Mutating an antibody Fv against biotin attachment protein

The target is biotin attachment protein: MSEIKIIMPKLGLTMTKGTITEWKKQEGKSVKKDEAIAVIESEKIVTDIVAPKDGILKKILHNVGDEVPIGETIAIIESEE

The starting Fv, with each chain numbered sequentially: VH: QVQLQESGPGLVKPSETLSLTCTVSGFSVSSYIKHWVRQAPGKGLEWLGVIYIGGSTFYNTPFTSRLTISVDTSKNQFSLKLSSVTAADTAVYYCARVQKLAADHWGQGTLVTVSS VL: EIVLTQSPDFQSVTPKEKVTITCRASQSVKKYLHWYQQKPDQSPKLLIKHATELQSGIPSRFSGSGSGTDFTLTINSLEAEDAATYYCQQVLMKPATFGQGTKLEIK

Modelled complex:
Amino acid sequence: MSEIKIIMPKLGLTMTKGTITEWKKQEGKSVKKDEAIAVIESEKIVTDIVAPKDGILKKILHNVGDEVPIGETIAIIESEE
Amino acid sequence: QVQLQESGPGLVKPSETLSLTCTVSGFSVSSYIKHWVRQAPGKGLEWLGVIYIGGSTFYNTPFTSRLTISVDTSKNQFSLKLSSVTAADTAVYYCARVQKLAADHWGQGTLVTVSS
Amino acid sequence: EIVLTQSPDFQSVTPKEKVTITCRASQSVKKYLHWYQQKPDQSPKLLIKHATELQSGIPSRFSGSGSGTDFTLTINSLEAEDAATYYCQQVLMKPATFGQGTKLEIK
């Protein structure tokens, strides 16, 4: 069992934070590699956050509407890979 | 029940500031992303800007120097100010609540006429 | 800025018929496109979100399809109450622009 930290990504050169606009999965639910688990919005652009590996969405660390600094963990996936 | 209601003067003189308030109920103004949209008579919808839960804003390009969107959490309201108005700013103004990037609830709209 | 071009601008339609409205984006908006209905003297009403997801409370005769640049709103069996103007909106990039609108009238 390994934990994968899902971070707020940097989407542009001037970006300092992003807003969580949606969680597509609940805590405790399975996820597949490349499955969208959240939607985030920067100042100009929206993007999906995807699971990098199959696993379980173990923990959500930020709520919809939170503005989260780049690099901060927003979720934890537990993977057997 | 989720409700939004625009209020403010229906007539504004050219060069002055248009000021509107959206009073919300059934949700906290500080818990959702919010938009302002307008519609000139007989025309389509024009997106004006957004205010995020944390207070950050983004304004449509033509309005970046004239538009201010703000929140008053104590009154459960958010507002719009548009400075230096002209006849081109005559429109019905709508406030909206946003969920999953979509405006799922809208106010009734309020007509603002810019005229001498 | 992303420009959305709807087609047609206007359509006279017959009840019970299938109606198709298109929205074309000047660049890909992925699935981040919504459809709204606006009846005369009313505020817009959300119909479809994220190209295909029917909003709660909207009749199942409405559906959305497409991704990227080409999107379609379909009314499968038109009702008289569906006479309205329909707008697409993209939300991939700010400003979150609207299409110019498609007006449906009943024959």

Every structure and binding verdict here is computed rather than measured.

1. Problem: If I mutate heavy glycine 54 to lysine and light tyrosine 32 to aspartate, does binding go down? Solution: Yes, predicted binding drops, so the starting design remains the template. Heavy Gly54 only grazes target Glu67, whereas light Tyr32 rests against target Val39 and Val46 and hydrogen-bonds to target Asp48. The candidate has no reliable pose, but aspartate plausibly sacrifices that packing and repels Asp48.

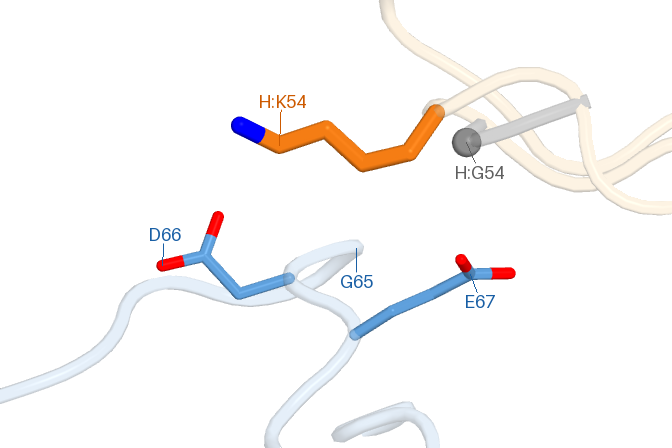
Heavy glycine 54 to lysine near target Gly65, Asp66 and Glu67, with old residues gray, new ones orange and target residues blue. Here and below, any dashes link polar atoms that lie close in one sampled model; the description keeps to bonds found in a majority of the models.

2. Problem: I only have budget for candidates that improve binding. Does heavy leucine 101 to isoleucine with light tyrosine 32 to lysine qualify? Solution: It doesn't; predicted binding goes down. Heavy Leu101 lies against target Thr21 and Val46, so both mutations alter residues covering that valine. Poorer hydrophobic packing is a reasonable guess, though the new pose is uncertain.

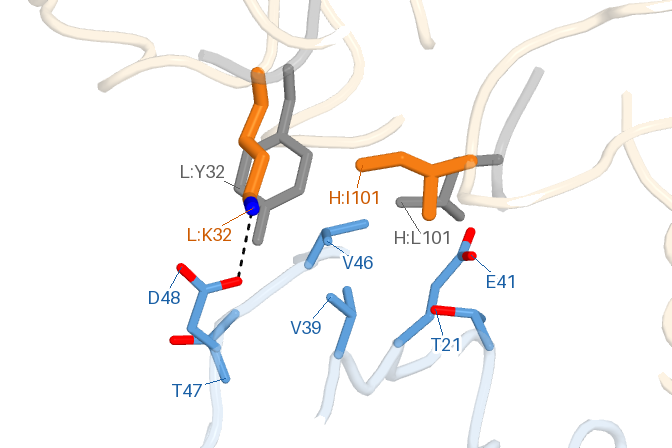
Light tyrosine 32 to lysine and heavy leucine 101 to isoleucine, near target Thr21, Val39, Val46 and Asp48.

3. Problem: True or false: heavy glycine 54 to lysine with light leucine 92 to phenylalanine changes binding very little. Solution: False; predicted binding improves, and this becomes the template. Heavy Lys54 now leans on target Glu67, an acidic neighbor that may suit its charge. Light Phe92 keeps the packing on target Ile45 and the backbone hydrogen bond with target Val46, but stops packing against Val46. Heavy Tyr52 loses its contact with target Thr19, and heavy Ser56 its bond to target Lys17. Neither mutation earns sole credit.

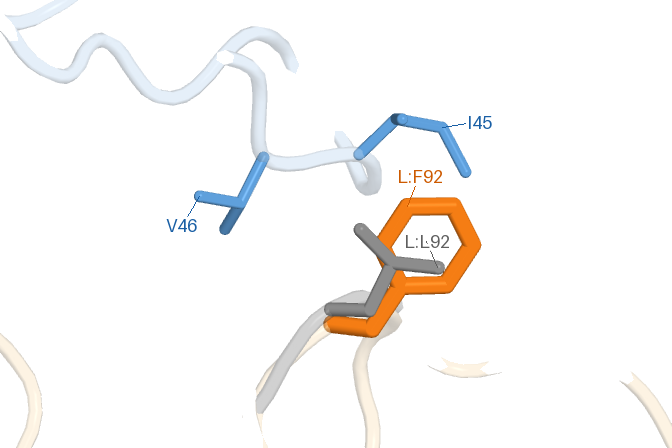
Light leucine 92 to phenylalanine beside target Ile45 and Val46.

4. Problem: Would heavy tyrosine 52 to phenylalanine and heavy lysine 100 to glycine hurt how this binder sticks? Solution: Yes, they are predicted to hurt. Phenylalanine lacks the hydroxyl that bonds to target Glu41, and glycine cannot form the salt bridge to target Glu22. No dependable pose emerges, but losing partners for these acids is the likely cost.

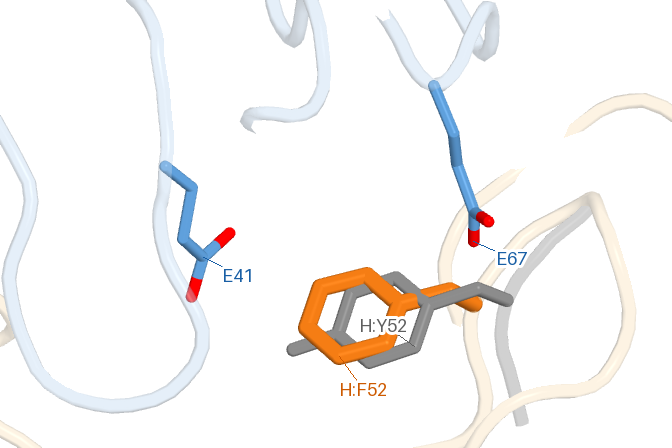
Heavy tyrosine 52 to phenylalanine near target Glu41 and Glu67.

5. Problem: In your opinion, do heavy lysine 54 to leucine and light lysine 94 to tyrosine push affinity up or down? Solution: Far down, by prediction. In the template, heavy Lys54 touches target Glu67, while light Lys94 forms a salt bridge with target Glu41 and hydrogen-bonds to the backbone of target Glu43 and Lys44. The candidate cannot be placed confidently; removing two positive charges beside acids may be why.

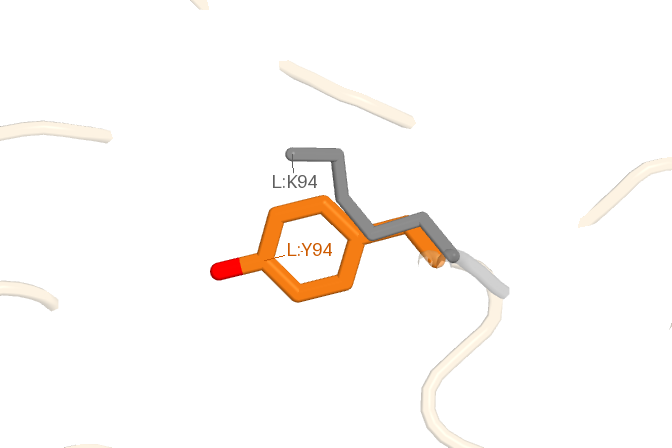
Light lysine 94 to tyrosine, with the old binder laid onto the new pose.

6. Problem: Do heavy serine 56 to glycine, light phenylalanine 92 to methionine and light lysine 94 to alanine strengthen the binder's hold? Solution: No, modelled binding gets much weaker. The pose is unresolved, but glycine lacks the hydroxyl serine offers target Glu67, and alanine cannot pair with target Glu41. Methionine may also fit target Ile45 differently.

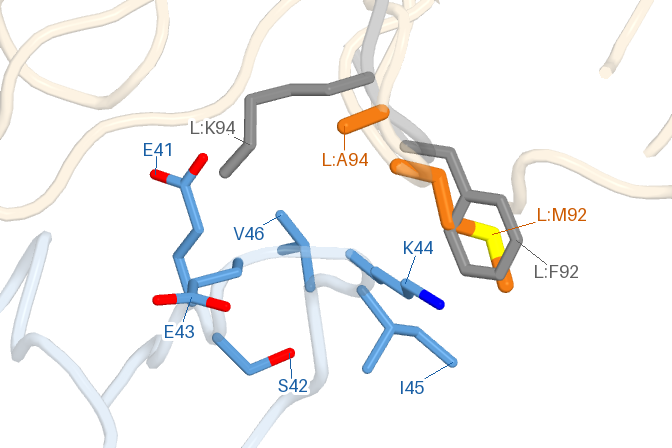
Light lysine 94 to alanine and phenylalanine 92 to methionine, along target Glu41 through Val46.

7. Problem: So if I mutate light histidine 50 to asparagine and light lysine 94 to histidine, does binding go down? Solution: Yes, predicted binding drops steeply, with no trustworthy pose. Light His50 merely brushes target Glu22, so suspicion falls more on light His94, which is shorter than lysine, mostly neutral, and probably a poor partner for target Glu41.

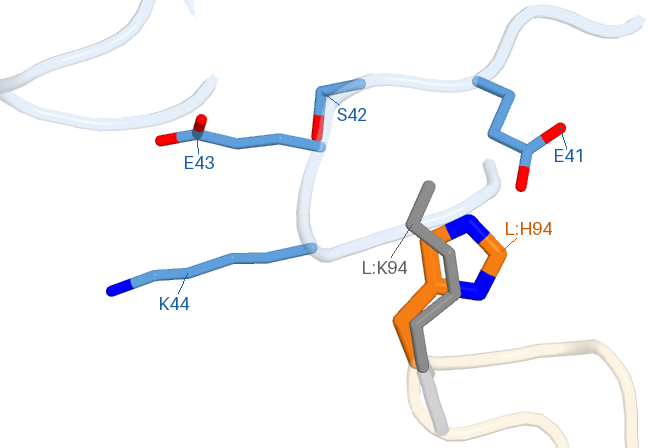
Light lysine 94 to histidine beside target Glu41 through Lys44.

8. Problem: My budget covers only improved binders. Does combining heavy lysine 54 to tyrosine, light histidine 50 to isoleucine and light lysine 94 to tyrosine qualify? Solution: It doesn't; computed binding falls sharply. As in candidate 5, the lysines facing target Glu67 and Glu41 both disappear. The new contacts are uncertain, but lost charge pairing could explain both results.

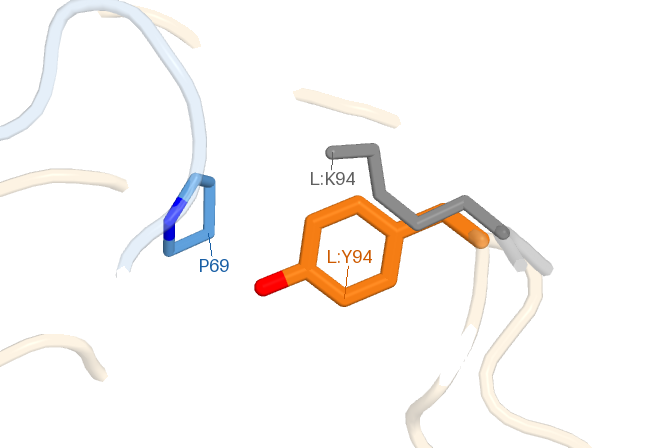
Light lysine 94 to tyrosine near target Pro69, with the old binder laid onto the new pose.

9. Problem: True or false: heavy serine 56 to leucine, light tyrosine 32 to threonine and light lysine 94 to asparagine barely change binding. Solution: False; predicted binding deteriorates greatly. The replaced residues bond to target Glu67, Asp48 and Glu41, respectively. Disturbing all these polar anchors probably matters, although no firm pose confirms it.

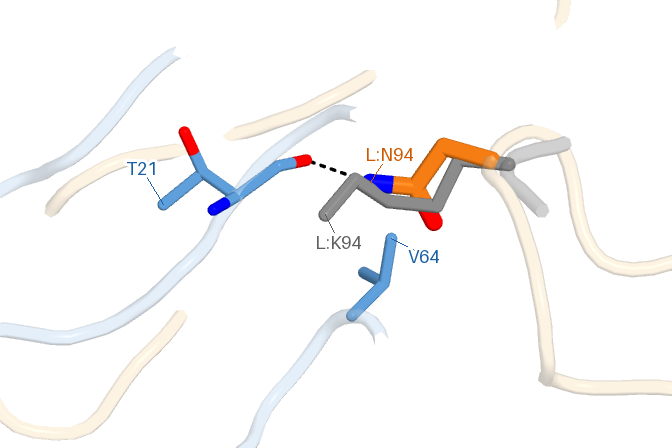
Light lysine 94 to asparagine near target Thr21 and Val64, with the old binder laid onto the new pose.

10. Problem: Would heavy leucine 101 to aspartate and light phenylalanine 92 to tryptophan hurt binding? Solution: Yes, they are predicted to hurt badly, leaving the pose in doubt. Aspartate puts a charge where leucine covers target Thr21 and Val46, and burying charge is usually costly. The larger tryptophan might also crowd target Ile45.

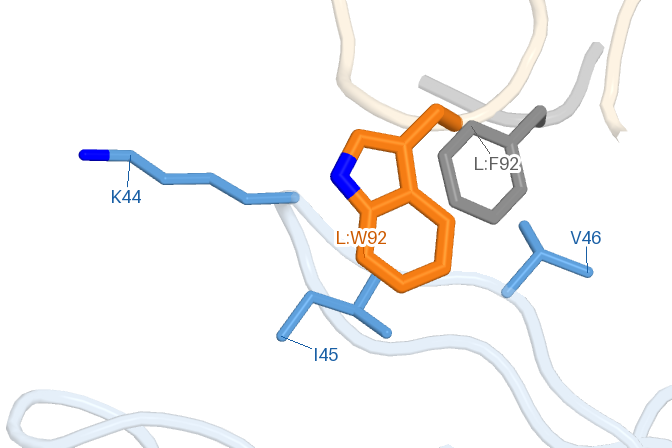
Light phenylalanine 92 to tryptophan beside target Lys44, Ile45 and Val46.

11. Problem: Would you say heavy isoleucine 33 to asparagine and light alanine 96 to asparagine push affinity up or down? Solution: Far up, by prediction, and this replaces candidate 3 as the template. Neither original residue contacts the target steadily; afterward, heavy Asn33 just grazes target Glu41 and light Asn96 still has no steady contact. Heavy Lys54 gains packing against target Gly65, while light Lys94 loses its bond to the target Glu43 backbone. These contacts do not explain so large a gain.

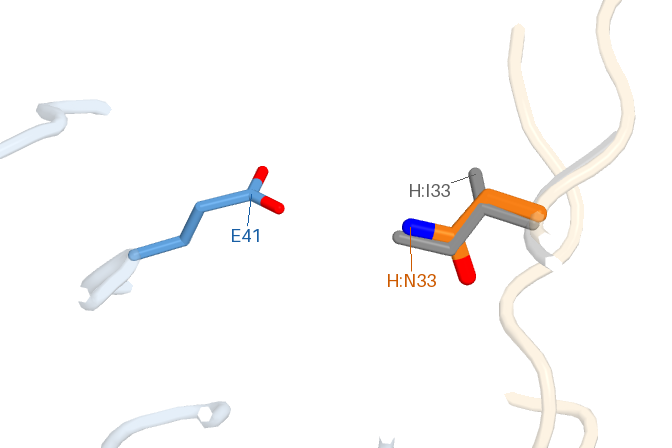
Heavy isoleucine 33 to asparagine near target Glu41.

12. Problem: Do heavy leucine 101 to aspartate and light lysine 94 to tryptophan strengthen the binder's grip? Solution: No, expected binding is much weaker. In this template both residues contact target Glu41. No convincing pose results, but adding a negative charge near that acid while removing its positive partner is presumably unfavorable.

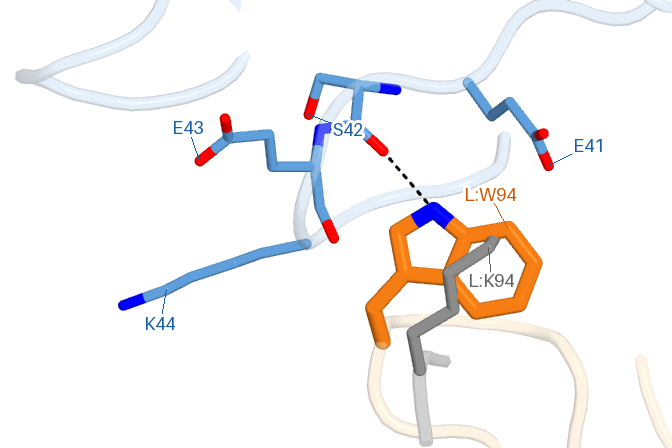
Light lysine 94 to tryptophan beside target Glu41 through Lys44.

13. Problem: If I mutate heavy tyrosine 52 to lysine, heavy lysine 100 to arginine and light lysine 30 to serine, does binding go down? Solution: No, predicted binding goes up, making this the template. Heavy Lys52 replaces tyrosine's hydrogen bond and packing at target Glu41 with a salt bridge, and hydrogen-bonds to target Thr19. Heavy Arg100 preserves the bridge to target Glu22, light Ser30 gives up a faint contact with target Thr47, and light Lys94 regains its bond to the target Glu43 backbone. The added charge pair may drive the gain, but no candidate isolates it.

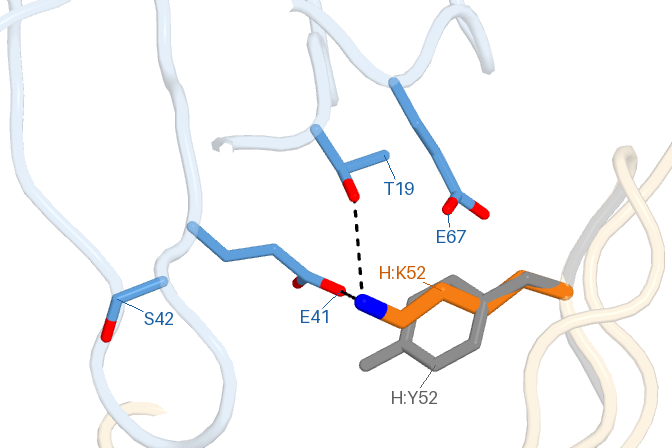
Heavy tyrosine 52 to lysine among target Thr19, Glu41, Ser42 and Glu67.

14. Problem: I can only afford candidates that bind better. Does light methionine 93 to glycine with light lysine 94 to arginine qualify? Solution: It doesn't; predicted binding falls a long way. Arginine keeps the bridge to target Glu41 and the backbone bond with target Lys44, but loses the bond to target Glu43. Both it and heavy Phe58 lack the earlier packing against Lys44. Glycine only skims Lys44, abandons methionine's contact with target Ile45 and may loosen the loop. Keeping the charge is apparently not enough.

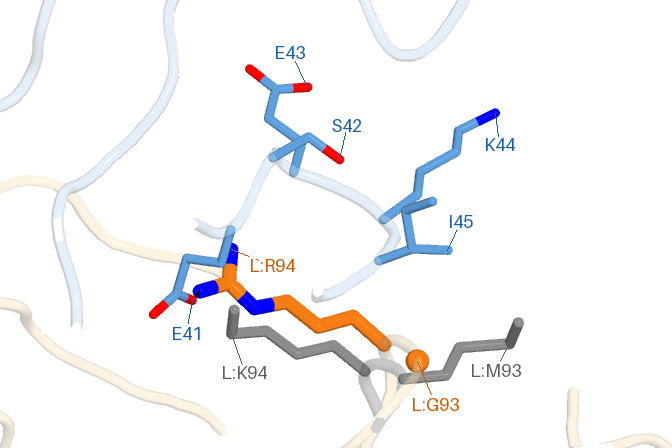
Light lysine 94 to arginine and methionine 93 to glycine, along target Glu41 through Ile45.

15. Problem: True or false: heavy serine 56 to leucine with heavy phenylalanine 58 to leucine changes binding very little. Solution: True, by prediction, so the template stays. Heavy Leu56 loses serine's hydrogen bond to target Glu67, and heavy Leu58 still packs against target Glu43 but no longer target Lys44. Heavy Lys54 lets go of target Gly65, and light Lys94 of the Glu43 backbone. These contacts seem dispensable here, or their loss is offset.

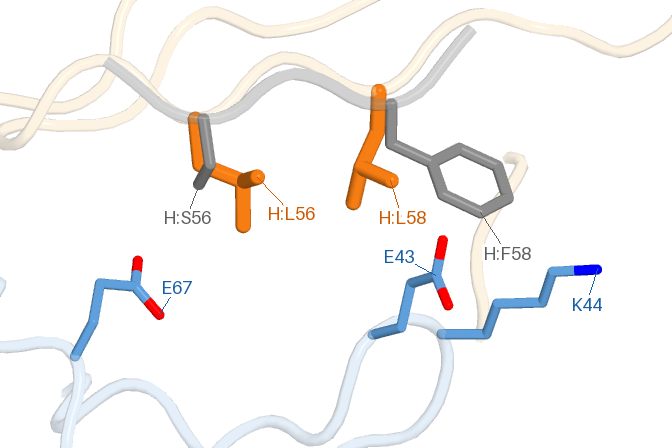
Heavy serine 56 and phenylalanine 58 to leucine, near target Glu43, Lys44 and Glu67.

The best design is candidate 13, which also carries the mutations of candidates 3 and 11 and is predicted to bind far better than the start: VH: QVQLQESGPGLVKPSETLSLTCTVSGFSVSSYNKHWVRQAPGKGLEWLGVIKIKGSTFYNTPFTSRLTISVDTSKNQFSLKLSSVTAADTAVYYCARVQRLAADHWGQGTLVTVSS VL: EIVLTQSPDFQSVTPKEKVTITCRASQSVSKYLHWYQQKPDQSPKLLIKHATELQSGIPSRFSGSGSGTDFTLTINSLEAEDAATYYCQQVFMKPNTFGQGTKLEIK

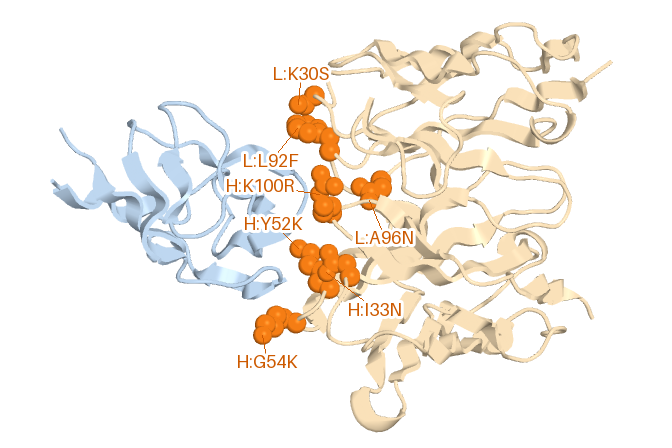
The final complex, with the target pale blue, the binder pale orange and side chains that differ from the start as orange spheres.

The predictions favor positive side chains facing this target's acids. In the confidently modelled final interface, heavy Lys52 and light Lys94 pair with target Glu41, heavy Arg100 with target Glu22, heavy Lys54 with target Asp66, and light Lys31 with target Asp48. They also favor hydrophobic or aromatic cover: heavy Leu101 and light Tyr32 over target Val46, and light Phe92 and Met93 over target Ile45, with backbone hydrogen bonds securing that light-chain loop. Asparagines at heavy 33 and light 96 are favored as a pair, for unclear reasons.

Above all, the predictions argue against replacing light Lys94: every candidate that does so fares far worse, even with arginine, though always alongside other mutations. With the same caveat, they disfavor aspartate at heavy 101, replacing light Tyr32, and stripping the polar groups from heavy 52 and 100.